# Engineering a nanobody against a YgjP-like protein

The target is a bacterial YgjP-like metallopeptidase domain-containing protein.

Target sequence: MSNKEFKDRVLSWAKIINVNPKEIQIRKMKRKWASCSSNGRLSFNEELLCQSLEFIDYVIVHELLHLRYPTHNKMFKLMLDIYLKEAEKIK

Starting nanobody, numbered sequentially along the chain: QVQLQESGGGLVQPGGSLRLSCAASGSVSDIFVMGWYRQAPGKQREPVAISIITGSTEYAEPVKGRFTISRDNAQNKVYLQMNSLKPEDTAVYYCWLKQASVRPDSWGQGTQVTVSS

All structures and binding effects described here come from computation rather than measurement.

## 1. Phe32Lys + Thr54Tyr + Ser101Glu

In the starting binder, the first incumbent, Phe32 rests against target Glu54, Phe55 and Tyr58. Binder Thr54 touches target Leu84 and hydrogen-bonds to Glu88, while binder Ser101 pairs backbones with target Trp33.

Under this variant, interaction with the target is predicted to be disfavoured. No reliable pose emerges to explain why, and the starting design stays.

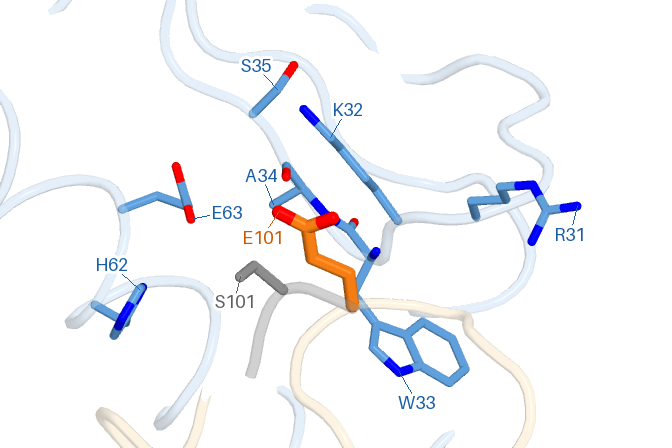
Ser101Glu overlaid on the earlier pose near target Trp33, His62 and Glu63, with the old side chain gray, the new one orange and target residues blue. These views use one predicted model apiece and draw its polar contacts as dashes; some don't hold up in repeat predictions, and the text doesn't count them.

## 2. Thr54Tyr + Ser56Arg + Ser101Glu

The mutations at binder positions 54 and 101 return, joined by one at Ser56, which only grazes target Glu88.

This combination is predicted to be beneficial for binding and becomes the incumbent. Tyr54 lies against target Leu84, Lys85 and Glu88, and Arg56 forms a salt bridge with target Glu54. Glu101 keeps the backbone pairing, touches target His62 and hydrogen-bonds to His66. Together, these gains may outweigh its repulsion from target Glu63.

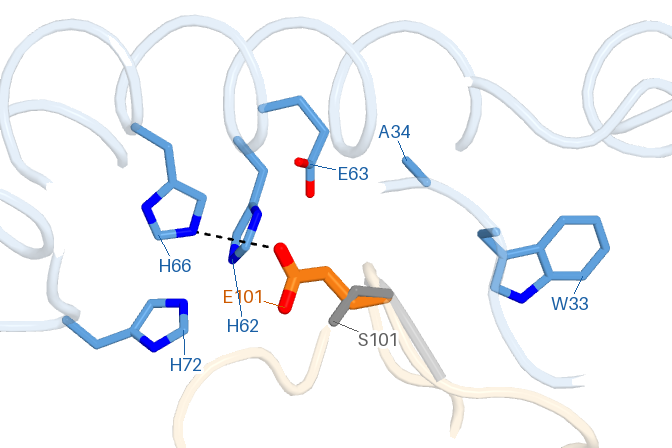
Ser101Glu among target Trp33, His62, Glu63 and His66.

## 3. Phe32Leu + Ala100Gly + Arg103Trp

Binder Phe32 and Ala100 both contact target Tyr58. Binder Arg103 lies along target Arg31, Lys32 and Trp33, pairs backbones with Arg31 and forms a salt bridge with Glu47.

Set against the incumbent, this variant shows far inferior predicted binding. Its placement is uncertain, but tryptophan cannot keep the salt bridge, and the smaller residues may lose packing.

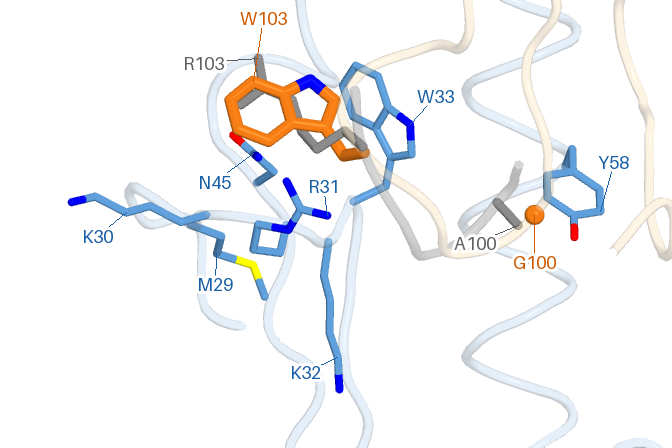
Arg103Trp and Ala100Gly with target Arg31, Trp33 and Tyr58.

## 4. Ile52Asn + Gln99Ser

Binder Ile52 sits against target Glu54, while binder Gln99 merely brushes target Trp33 and Phe55.

Carrying both mutations, the binder forms a stronger modelled interaction than the incumbent and replaces it. Neither new side chain makes much contact. Binder Asp30, however, now hydrogen-bonds to target Tyr58 and His62 and touches Leu80, as other hydrogen bonds from its loop, CDR1, disappear. The benefit may therefore be indirect.

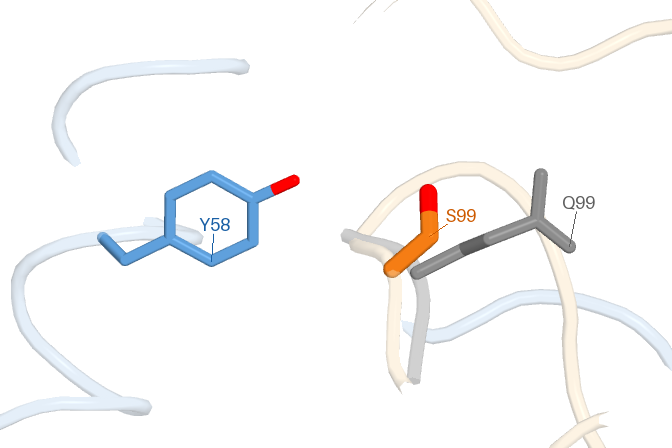
Gln99Ser beside target Tyr58.

## 5. Phe32Tyr + Ser99Gln + Ala100Trp

Binder Phe32 meets target Glu54, Phe55 and Tyr58. Binder Ser99 makes only glancing contact, and Ala100 nestles against target Tyr58 and His62.

This mutant is expected to bind far less avidly than the incumbent. No dependable pose results. Gln99 was accommodated earlier, so the likelier causes are the bulky tryptophan or the added tyrosine hydroxyl.

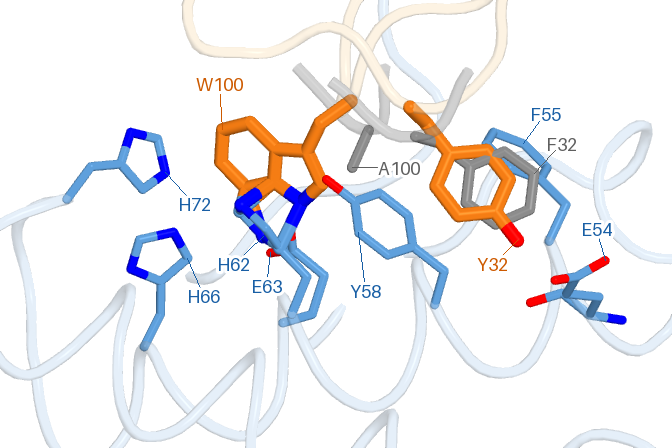
Ala100Trp and Phe32Tyr with target Phe55, Tyr58 and His62.

## 6. Phe32Tyr + Tyr54Phe + Ser99Lys

Binder Phe32 and Ser99 change again, now with Tyr54, which leans on target Glu54, Leu84 and Glu88.

Under this variant, the computed interaction is strongly disfavoured. Tyr32 keeps the same neighbours and Lys99 remains peripheral, but Phe54 loses target Glu88, and binder Asp30 loses its hydrogen bonds to target Tyr58 and His62. These polar losses may contribute, despite a new hydrogen bond from binder Asn52 to target Glu54.

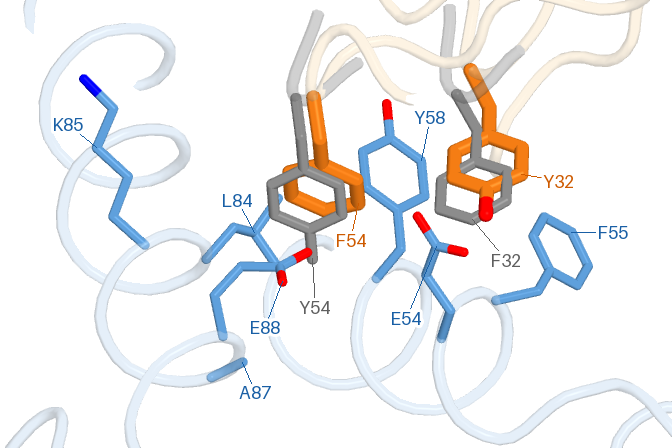
Tyr54Phe and Phe32Tyr with target Glu54, Tyr58, Leu84 and Glu88.

## 7. Val28Thr + Ile53Val

Binder Val28 has no lasting contact, whereas Ile53 spans target Tyr58 and Leu84.

Applied to this binder, the pair is predicted to be detrimental to binding. Thr28 remains unengaged, and the shorter Val53 reaches target Tyr58 but not Leu84. Reduced hydrophobic packing is a plausible cause, as is the loss of hydrogen bonds from binder Asp30 and Ala100 to target Tyr58.

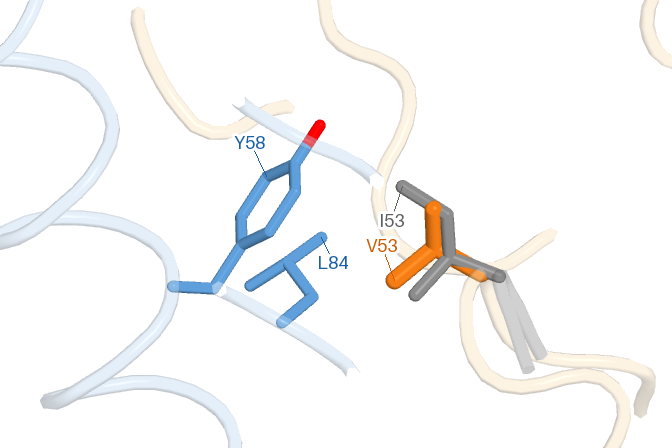
Ile53Val beside target Tyr58 and Leu84.

## 8. Tyr54His + Ala100Ile + Arg103Lys

Binder Tyr54 contacts the target helix bearing Glu88, Ala100 adjoins target Tyr58 and His62, and Arg103 bridges to target Glu47.

Compared with the incumbent, this variant has far inferior modelled binding, with no trustworthy pose. Lysine preserves the charge but lacks arginine's flat, hydrogen-bonding guanidinium group, and branched isoleucine may crowd its site.

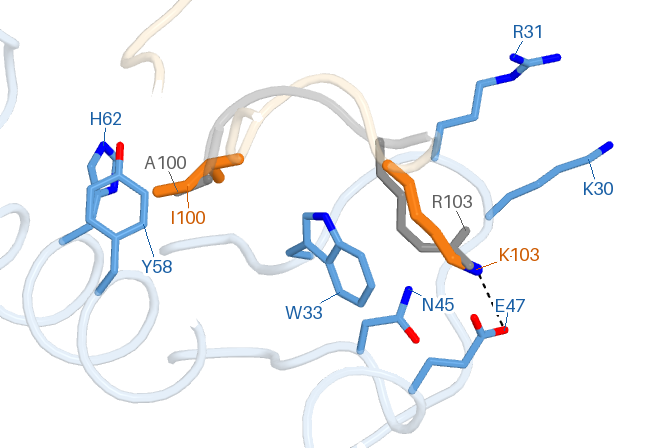
Arg103Lys and Ala100Ile with target Trp33, Glu47, Tyr58 and His62.

## 9. Ser99Tyr + Ala100Leu + Glu101Phe

In the binder's CDR3 loop, Ser99 skims the target, Ala100 and Glu101 touch target His62, and Glu101 currently hydrogen-bonds to target His72.

With these mutations, the predicted interaction is far weaker than the incumbent's. The new contacts are unresolved, but consecutive bulky residues may not fit, and phenylalanine's ring cannot replace that hydrogen bond.

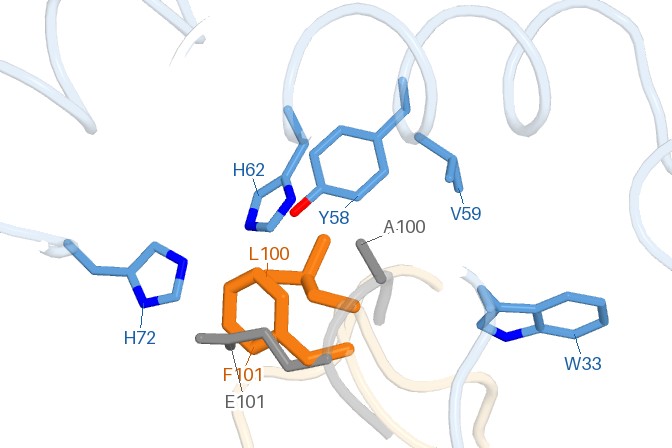
Glu101Phe and Ala100Leu with target Tyr58, His62 and His72.

## 10. Val28Thr + Phe32Lys + Ile53Val

The mutations of variant 7 are joined by lysine in place of binder Phe32, whose ring contacts target Glu54, Phe55 and Tyr58.

This mutant is expected to bind more avidly than the incumbent, and all three mutations carry forward. Binder Lys32 extends along target Tyr58, Leu80 and Leu84 to a salt bridge with Asp81, while its backbone hydrogen-bonds to Tyr58. Binder Val53 touches target Glu54, Tyr58 and Leu84.

Only Phe32Lys separates this design from variant 7, so it earns the credit here, probably because its hydrocarbon stem packs while its charged tip finds a partner. It also appeared in the unsuccessful variant 1, suggesting that its value depends on the surrounding residues.

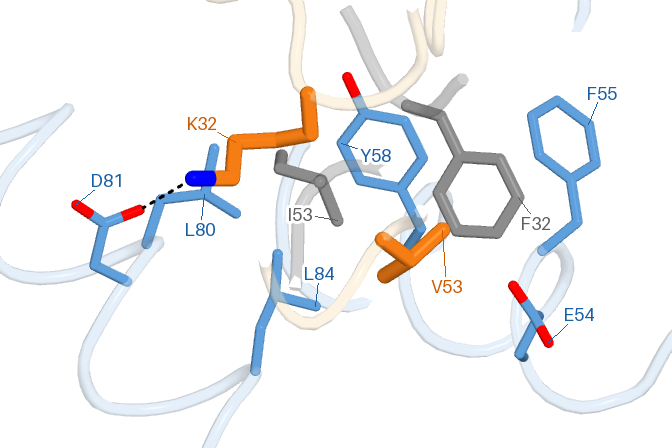
Phe32Lys and Ile53Val with target Tyr58, Leu80, Asp81 and Leu84.

## 11. Ile31Met + Lys98Asp

Binder Ile31 scarcely reaches target Tyr58, and binder Lys98 rests on target Phe55.

Under this variant, interaction is predicted to be heavily disfavoured, and the binder cannot be placed reliably. Aspartate may be too short to cover target Phe55, and it reverses the charge near a helix bearing an acidic residue.

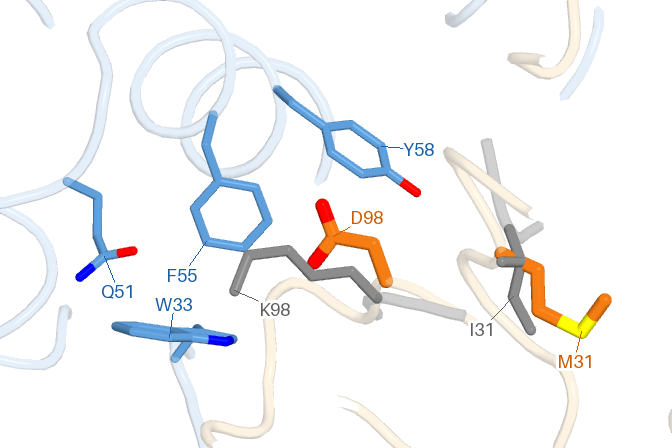
Lys98Asp and Ile31Met overlaid on the earlier pose near target Phe55 and Tyr58.

## 12. Arg56Ser + Arg103Ser

In the incumbent, Arg56 now forms its salt bridge with target Glu88, while Arg103 retains target Glu47.

Replacing both is predicted to be highly detrimental to binding. No clear pose emerges, but serine can sustain neither bridge. Because the starting design accommodated Ser56, losing Arg103 may matter more.

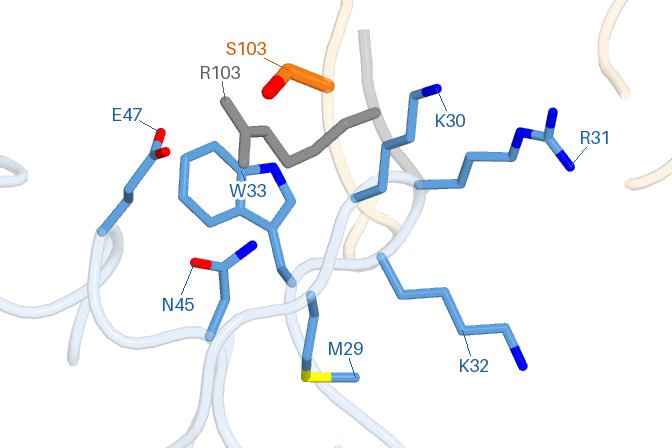
Arg103Ser overlaid on the earlier pose near target Arg31, Trp33 and Glu47.

## 13. Tyr54Ile + Arg56Leu + Ala100Tyr

Binder Tyr54 contacts target Glu54, Ala87, Glu88 and Lys91. Binder Arg56 pairs with target Glu88, and Ala100 fits against target Tyr58, Val59 and His62.

Set against the incumbent, the variant's computed binding is far inferior. Its geometry is uncertain, though a lost salt bridge and crowding at position 100 are both plausible.

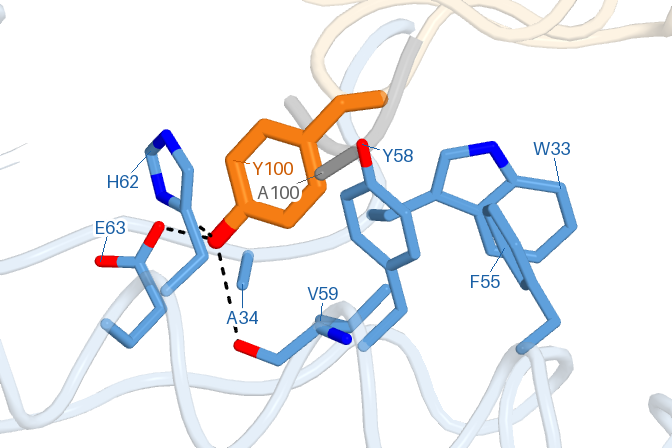
Ala100Tyr among target Tyr58, Val59 and His62.

## 14. Ser99Leu + Arg103Gln

Binder Ser99 lightly touches target Trp33 and Phe55, while binder Arg103 follows the target loop from Arg31 to Trp33.

Carrying this pair, the binder forms a much weaker predicted interaction than the incumbent, with no settled pose. Glutamine is polar but neutral, so the missing charge opposite target Glu47 may contribute.

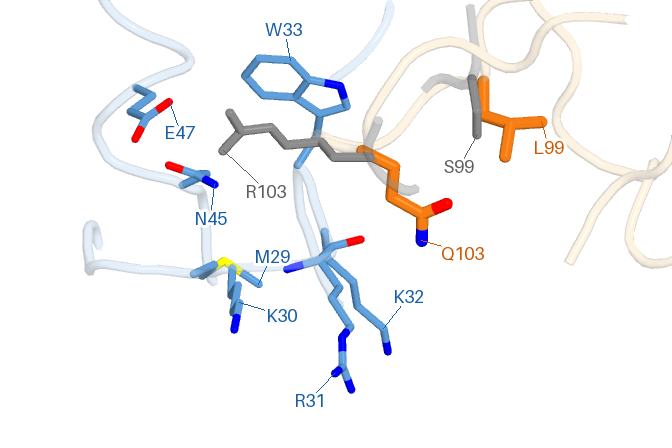
Arg103Gln and Ser99Leu overlaid on the earlier pose near target Trp33 and Glu47.

## 15. Asp30Arg + Arg56Gln

Binder Asp30 touches target His72 and Leu80, and its backbone hydrogen-bonds to Tyr58. Binder Arg56 bridges to target Glu88.

The mutant is expected to bind much less avidly than the incumbent. Its contacts cannot be assigned, but a longer, oppositely charged residue may not suit position 30, and glutamine forfeits the salt bridge.

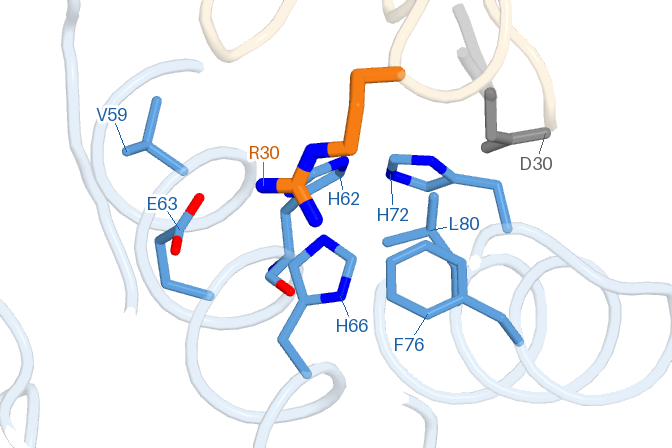
Asp30Arg overlaid on the earlier pose near target His62, His72 and Leu80.

## 16. Val102Asp + Arg103Asp

Binder Val102 only brushes target Arg31, Lys32 and Trp33, the loop that binder Arg103 contacts closely.

Under this variant, the modelled interaction is strongly disfavoured, and no credible pose is found. Although that target loop is basic, aspartate at 103 probably sacrifices packing and may repel target Glu47.

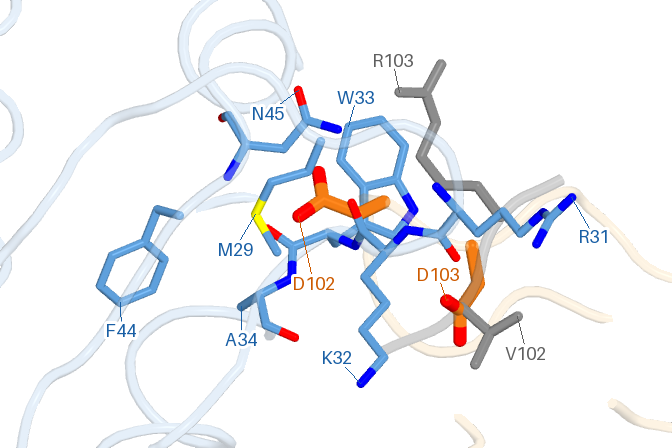
Arg103Asp and Val102Asp overlaid on the earlier pose near target Arg31, Lys32 and Trp33.

## 17. Lys32Tyr + Lys98Ile

Binder Lys32 pairs with target Asp81, and binder Lys98 lies against target Phe55.

Applied together, these mutations are predicted to be very detrimental to binding. The new contacts are unknown, but both changes remove positive charge, and losing the bridge to target Asp81 is a likely contributor.

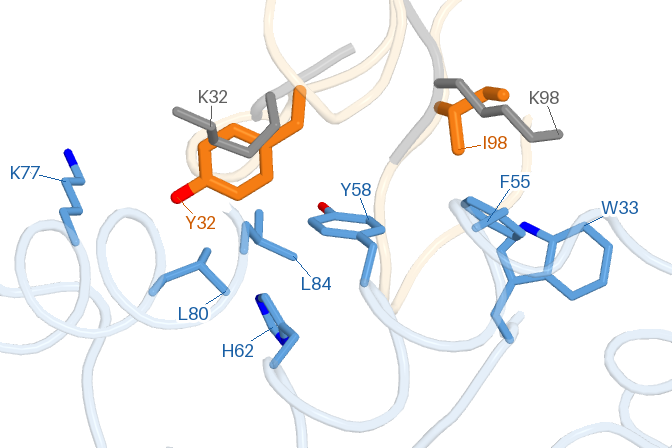
Lys32Tyr and Lys98Ile with target Phe55, Tyr58, Leu80 and Leu84.

## 18. Val53Thr + Glu101Tyr + Arg103Ile

Binder Val53 touches target Glu54, Tyr58 and Leu84. Binder Glu101 hydrogen-bonds to target His66, and Arg103 pairs with target Glu47.

Compared with the incumbent, this variant shows far inferior predicted binding. Without a reliable pose, the cause stays open: threonine adds polarity to a largely hydrophobic contact, while the other mutations remove charged partners.

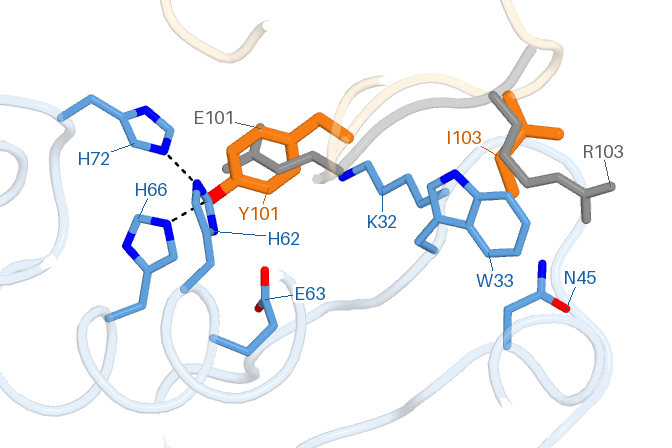
Glu101Tyr and Arg103Ile with target Trp33, His62, Glu63 and His66.

## What the target wants from a binder

The best design is variant 10, carrying Val28Thr + Phe32Lys + Ile52Asn + Ile53Val + Thr54Tyr + Ser56Arg + Gln99Ser + Ser101Glu. Its predicted binding is far better than the starting design's, with moderate confidence in the modelled interface.

Final sequence: QVQLQESGGGLVQPGGSLRLSCAASGSTSDIKVMGWYRQAPGKQREPVAISNVYGRTEYAEPVKGRFTISRDNAQNKVYLQMNSLKPEDTAVYYCWLKSAEVRPDSWGQGTQVTVSS

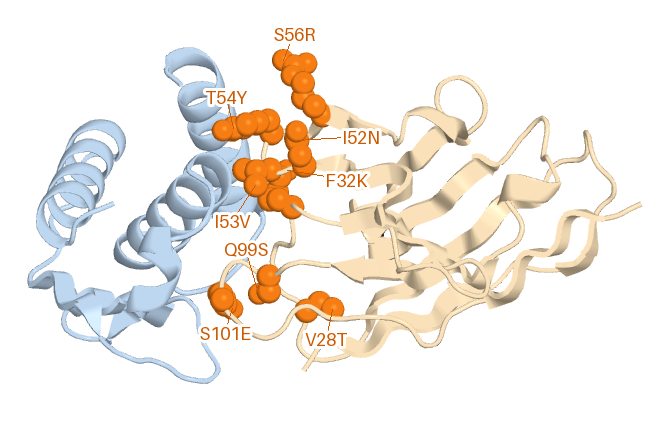
The final complex, with the target pale blue, the binder pale orange and side chains that differ from the start as orange spheres.

Against the target's helices, the predictions favour close packing combined with positive charges that reach acidic residues. Binder Lys32 and Val53 cover target Tyr58 and Leu84, with the lysine reaching Asp81 in this sequence context. Aromatic Tyr54 and basic Arg56 of the binder meet target Glu88, while its short Asp30 sits by target His72 and Leu80.

In CDR3, they favour a long lysine at 98 against target Phe55, a small alanine at 100, a glutamate at 101 beside the target histidines, and an arginine at 103 joining the target's Arg31–Trp33 loop to Glu47.

The predictions argue against replacing binder Arg103, even with lysine, exchanging Ala100 for glycine or a bulky residue, placing tyrosine at 32, or reversing the charge at 30 or 98. Each of these changes came with other mutations, so their individual costs remain inferences, best supported at positions 100 and 103.